Substitutions in an antibody Fv against a thioredoxin family protein

The target is a thioredoxin family protein from Actinomycetes: MTATVQFDVFTSAFCGACTRTRAVLARAAEYIPGSTVVEHPIETEPDLAESLGIASTPTVIVRDSTGAEALRLTGVPNVHHVLAAGVRVLEQAPPHVPSP

The starting Fv, with heavy (HC) and light (LC) chains each numbered sequentially: VH: DVQLQESGPSLVKPSQTLSLTCSVTGDSGRIFFISWIRKFPGNRLEYMGYVLLYGYTYYNPSLKSRISITRDTSKNQYYLDLNSVTTEDTATYYCANFNFDYWGQGTLVTVSA VL: DIVLTQSPATLSVTPGNSVSLSCRASQSVDFFLHWYQQKSHESPRLLIKYTSKLESGIPSRFSGSGSGTDFTLSINSVETEDFGMYFCQQDQSQQPTFGGGTKLEIK

Nothing here was measured; every structure and outcome is a computed prediction.

The first candidate combined HC F33L with LC F32D/K49N. HC F33 rested on target V87, LC F32 on target L73 and H81, and framework LC K49 on target R88. It ranked worse than the start. No reliable pose emerged, but removing two aromatic rings plausibly cost hydrophobic packing.

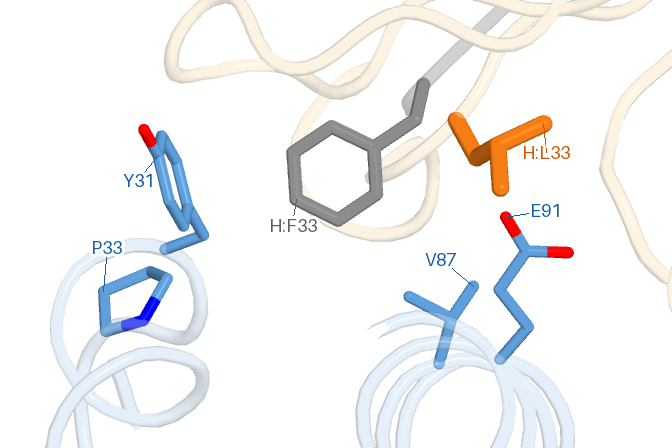
HC F33L, old side chain gray and new orange, with target Y31, P33, V87 and E91 in blue. Throughout, dashed lines are the polar contacts of just the one model drawn; the text counts only contacts that most of the models share.

Next came HC N97Y with LC S93I/Q94L. HC N97, in CDR-H3, hydrogen-bonded to target E91, while LC Q94 lay against target H80 and LC S93 grazed it. The modelled interaction got much weaker. The pose was uncertain, so a bulky tyrosine disrupting the asparagine's bond is only one possible cause.

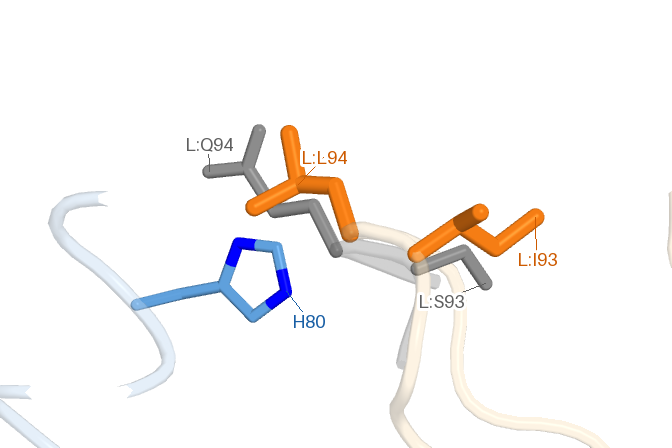
LC S93I/Q94L near target H80, overlaid on the earlier pose.

HC F100L was then paired with LC D91S/Q92Y. HC F100 had no stable target contact, and both CDR-L3 residues hydrogen-bonded through their backbones to target H81. This candidate scored above the start and became the working design. LC Y92 kept its backbone bond and added packing against H81, LC S91 only brushed target H80 and H81, and HC L100 stayed out of contact. LC K53 also gained a bond to the target A70 backbone. The new ring may have helped, but its effect was not isolated.

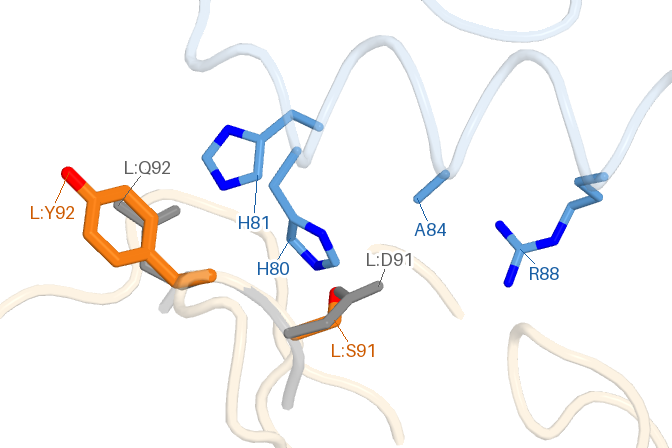
LC D91S/Q92Y with target H80, H81, A84 and R88.

In HC D27Y/N97P/N99D, the original D27 skimmed target P95, N97 bonded to target E91, and N99 bonded to the target A84 backbone while contacting A84 and R88. The result ranked far worse, with no trustworthy pose. Proline cannot donate a hydrogen bond and restricts the backbone, so it may have disturbed CDR-H3.

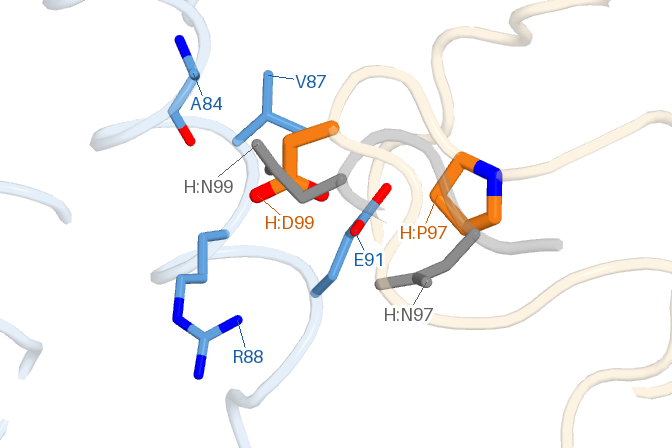
HC N97P/N99D with target A84, V87, R88 and E91.

LC P96Y replaced a CDR-L3 proline that made no lasting contact with the target. It was predicted to be helpful and joined the working design. The tyrosine lay against target H80 and hydrogen-bonded to it, while HC F98 also reached H80 and HC I31 met target P33. A longer, hydroxyl-tipped aromatic probably suits this spot because histidine offers both a flat face and polar nitrogens.

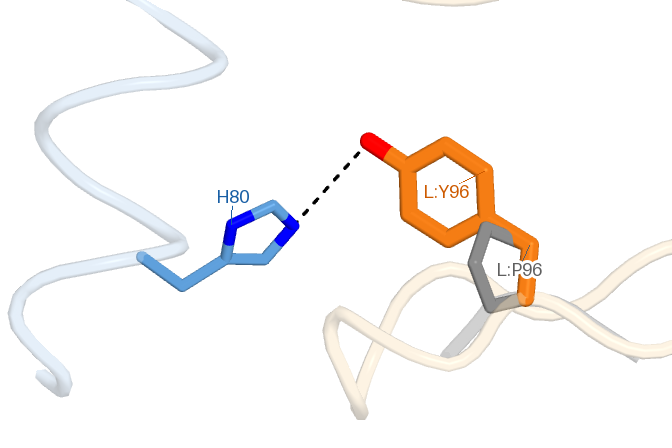
LC P96Y beside target H80.

The next candidate carried HC N99Y and LC S93T. HC N99 held the target A84 backbone and touched target R88; LC S93 was at the fringe of target H80. By the model, it was much less likely to bind. HC Y99 still touched R88 but lost A84, and the bond from LC Y50 to R88 disappeared. Since LC T93 behaved like the serine, losing the compact asparagine is the likelier cause.

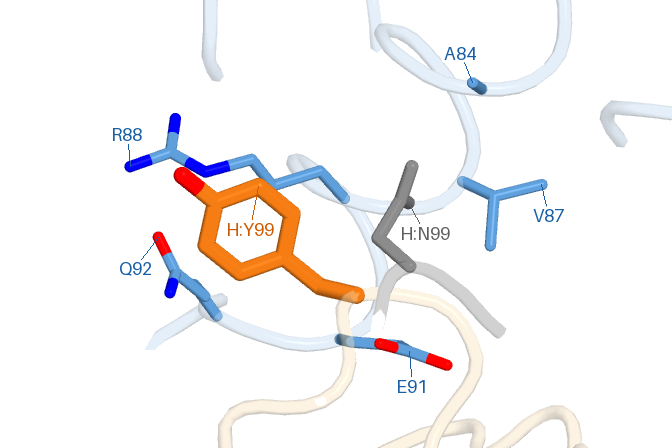
HC N99Y with target A84, V87, R88, E91 and Q92.

HC Y56D came with LC K53T/Y96N. HC Y56 leaned on target Y31, LC K53 bonded to the target A70 backbone, and LC Y96 engaged target H80. The combination scored below the working design. HC D56 still met Y31, but LC T53 lost contact and LC N96 hardly reached H80. Giving up the useful LC tyrosine probably contributed.

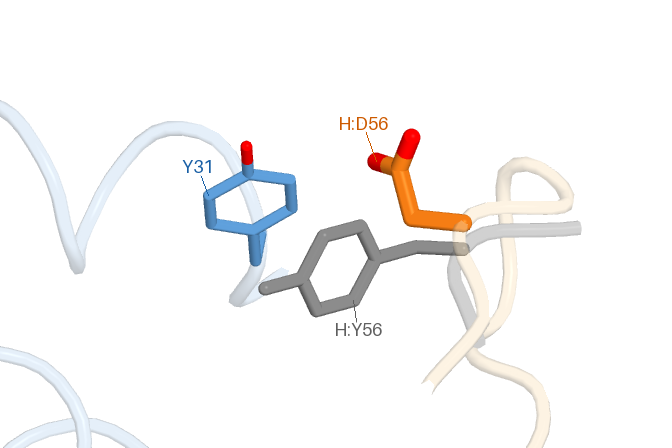
HC Y56D beside target Y31.

HC D101F changed a CDR-H3 aspartate that formed a salt bridge with target R88 and sat near the like-charged target E91. The predicted harm was large. Phenylalanine found no stable contact, and HC N99 lost its packing on target A84 and R88. The salt bridge apparently outweighed any repulsion from E91 and may have helped seat the loop.

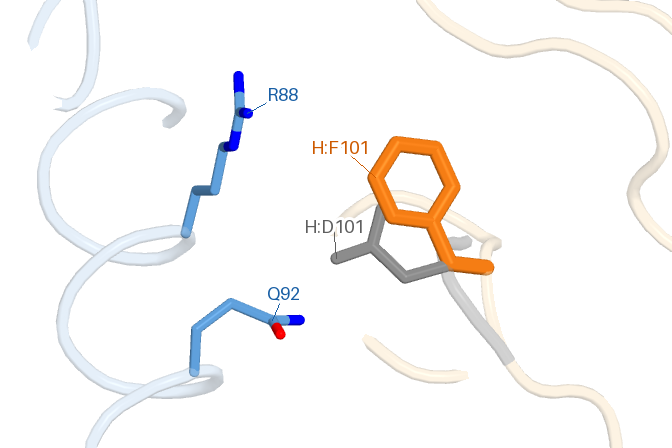
HC D101F with target R88 and Q92.

LC K53T/Y92E/Q94E altered residues touching the target at the A70 backbone, H81 and H80, respectively. The ranking hardly moved, and the substitutions were not kept. The A70 bond vanished, but both glutamates preserved their predecessors' contacts. This suggests that the A70 bond was dispensable and that LC 92, bonding through its backbone, need not be aromatic.

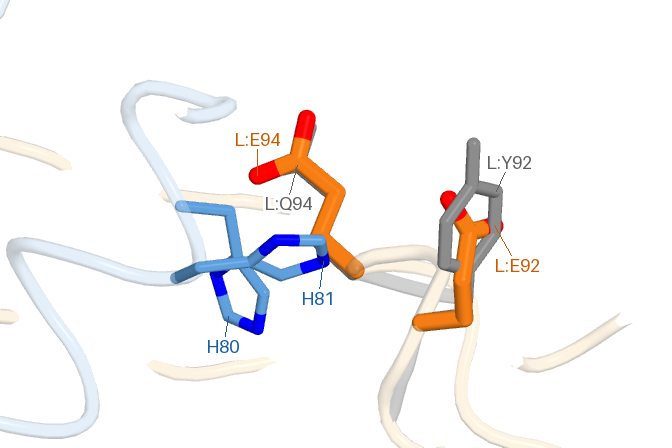
LC Y92E/Q94E with target H80 and H81.

HC S28G removed a CDR-H1 side chain with no consistent target contact. It was predicted to be harmless but no improvement, so serine stayed. The glycine just grazed target P95, and HC R30 stopped packing against target E91. The position seems peripheral.

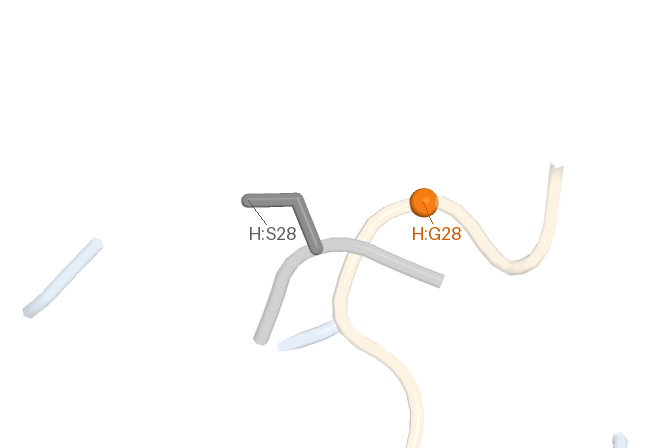
HC S28G, with no target residue near enough to draw.

HC L52K put a positive charge in CDR-H2 where leucine had contacted target L83. The modelled interaction got weaker. Lysine found no steady partner, HC I31 and L53 both left target P33, and LC K53 lost its bond to target A70. These wider shifts may have mattered more than the L83 contact itself.

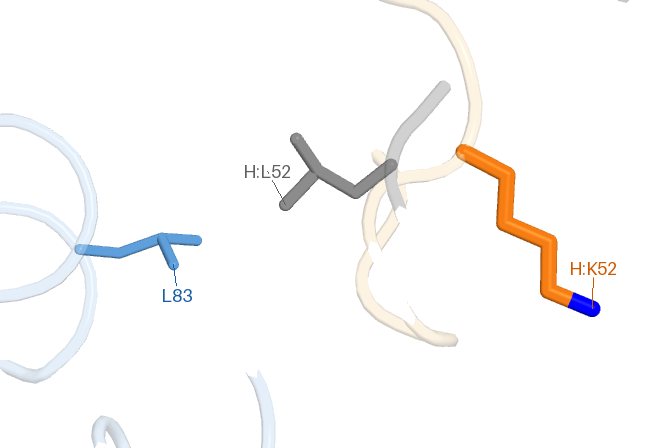
HC L52K near target L83.

HC F98W enlarged a CDR-H3 ring nestled among target H80, L83, A84 and V87. This candidate ranked worse. Tryptophan touched the same residues, while HC L52 lost L83 and LC K49 gained packing on target R88. The contacts give no clear explanation, though the larger ring may have fitted less well.

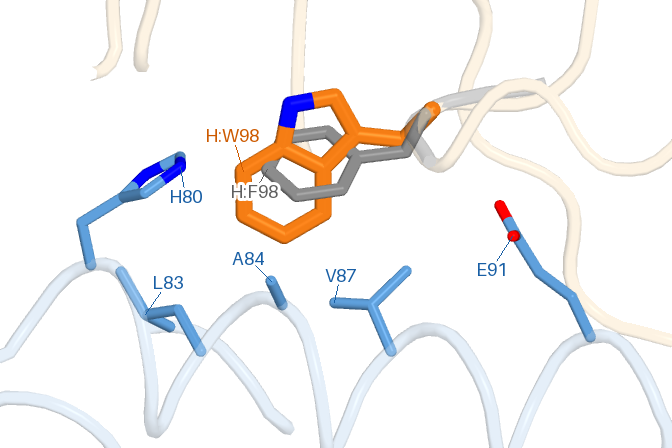
HC F98W among target H80, L83, A84, V87 and E91.

LC Y92R/S93T replaced the tyrosine on target H81 and the serine skimming target H80. It scored about level with the working design and was not adopted. Arginine retained both the backbone bond and the packing, and threonine remained marginal, again suggesting that LC 92 accepts varied long side chains.

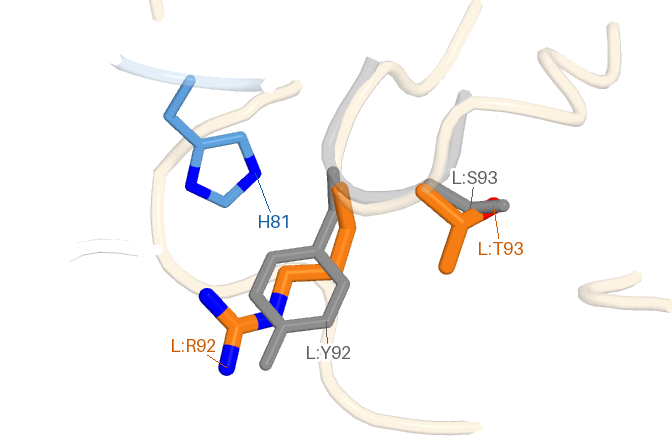
LC Y92R/S93T beside target H81.

HC L53I and LC F31Y followed, at residues resting on target P33 and L71, respectively. The model judged the pair less likely to bind. Isoleucine kept P33, although HC I31 lost it. The tyrosine traded L71 for target L73 and a bond to the target T74 backbone, so a new hydrogen bond did not guarantee a gain. Either substitution could have been responsible.

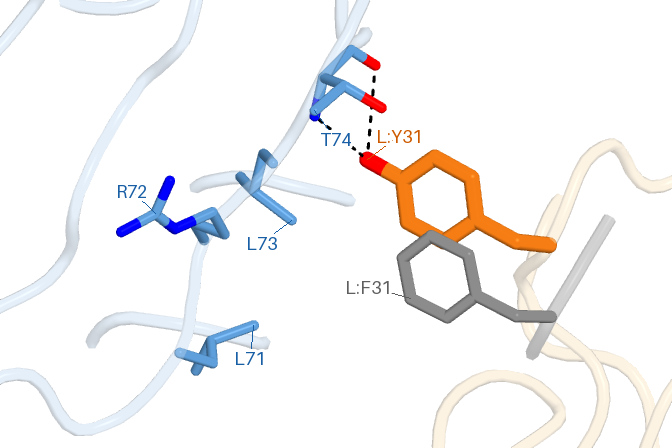
LC F31Y with target L71, R72, L73 and T74.

HC L52D was combined with LC Q94P, where leucine had touched target L83 and glutamine target H80. The modelled interaction got stronger, and both entered the working design. HC D52 had no stable target contact, while LC P94 stayed against H80. Elsewhere, HC F32 gained target L90, HC Y54 gained target Y31, and the HC N99 backbone bonded to target R88, though some contacts, including the bond to target A70, were lost. Proline may have stiffened CDR-L3, or aspartate may have let the HC loops resettle; the credit cannot be divided.

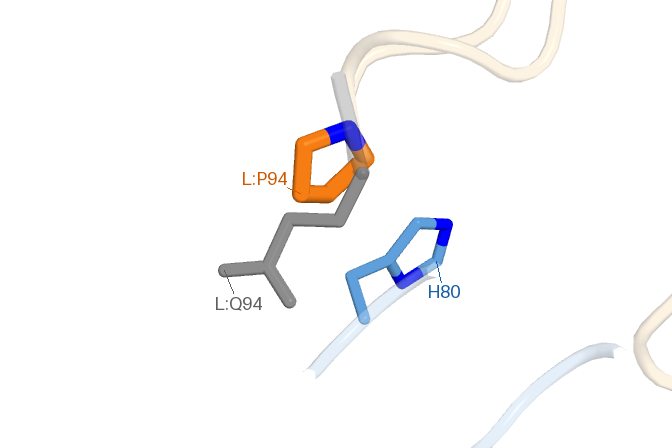
LC Q94P beside target H80.

Another candidate joined HC Y54F/F98Y to LC E55W. HC Y54 lay on target Y31, HC F98 on target H80, L83, A84 and V87, and LC E55 hydrogen-bonded to target Q92. It scored far below the working design. HC F54 kept Y31, HC Y98 exchanged packing on H80 for a hydrogen bond, and LC W55 touched Q92 without bonding. Backbone-mediated bonds from HC N99 to target R88 and HC Y102 to target E91 also went. A hydroxyl crowding a largely nonpolar site and the lost glutamate are both plausible causes.

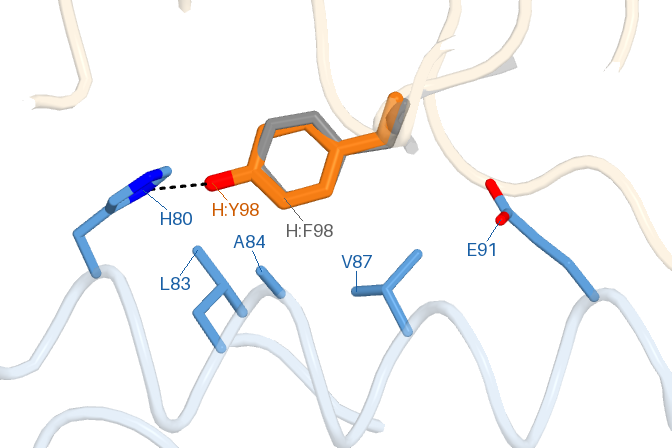
HC F98Y among target H80, L83, A84, V87 and E91.

HC F32L/Y54N removed two rings: F32 contacted target P33 and L90 and bonded through its backbone to target E91, while Y54 touched target Y31. The predicted effect was neutral, and the working design stood. Leucine kept the bond and packed against target V87 and L90, whereas asparagine lost contact. Neither ring appears essential.

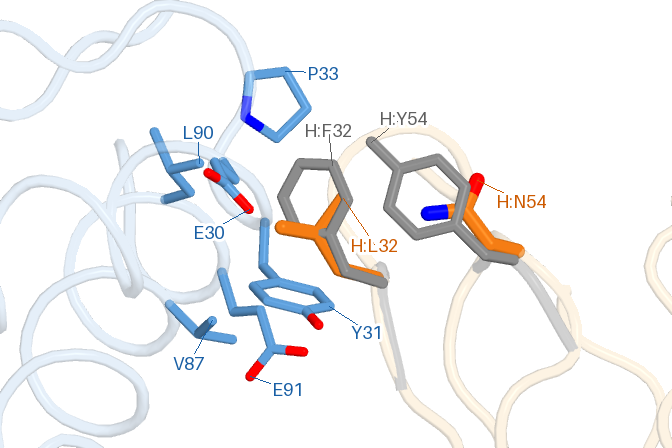
HC F32L/Y54N with target Y31, P33, V87, L90 and E91.

HC I31R/D101E was tried with LC F32N. HC I31 grazed target E91, HC D101 paired with target R88 and bonded to target Q92, and LC F32 covered target L73 and H81. The candidate ranked far worse. HC R31 made only glancing contacts, HC E101 kept the salt bridge but lost Q92, and LC N32 left L73 and scarcely reached H81. Lost aromatic packing, an overlong acid or both could explain the drop.

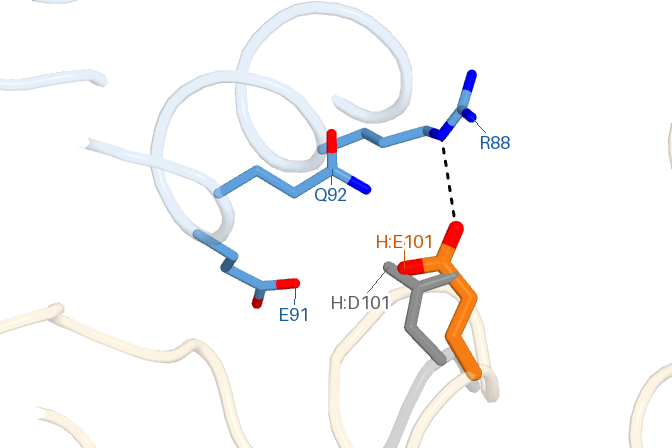
HC D101E with target R88, E91 and Q92.

The best design overall carried HC L52D/F100L and LC D91S/Q92Y/Q94P/P96Y. It ranked far better than the start, and its interface was predicted with confidence.

Its sequences: VH: DVQLQESGPSLVKPSQTLSLTCSVTGDSGRIFFISWIRKFPGNRLEYMGYVDLYGYTYYNPSLKSRISITRDTSKNQYYLDLNSVTTEDTATYYCANFNLDYWGQGTLVTVSA VL: DIVLTQSPATLSVTPGNSVSLSCRASQSVDFFLHWYQQKSHESPRLLIKYTSKLESGIPSRFSGSGSGTDFTLSINSVETEDFGMYFCQQSYSPQYTFGGGTKLEIK

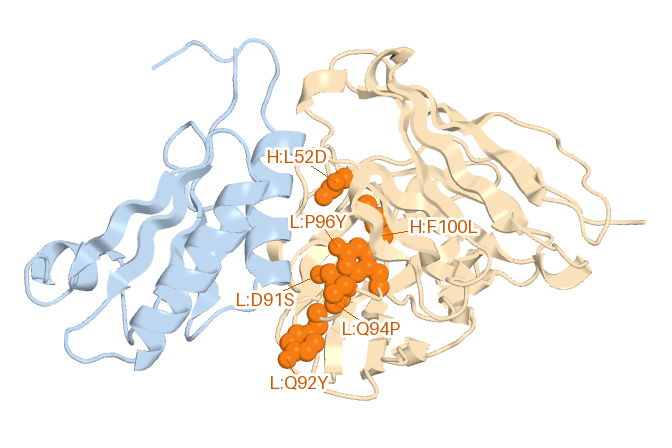
The final complex, target pale blue and binder pale orange, with side chains that differ from the start as orange spheres.

Against this target, the predictions favor a CDR-H3 closely fitted to the helical stretch from H80 to Q92. That means compact hydrogen-bonding asparagines at HC 97 and 99 for target E91 and A84, phenylalanine at HC 98 for the nonpolar patch around target L83 and V87, and aspartate at HC 101 for target R88. Single substitutions support HC F98 and D101, while the case for the asparagines rests on combinations.

On the LC, the predictions favor tyrosine at 96 for target H80 and, less certainly, phenylalanines at 31 and 32 for target L71, L73 and H81. HC D52 and LC P94 are favored as a pair. There appears to be room for variation at LC 53, 92 and 94 and at HC 28, 32 and 54. The model argues against adding bulk at HC 97 to 99, removing the HC 101 acid, putting lysine at HC 52, or trading the rings at LC 32 and 96 for small polar side chains.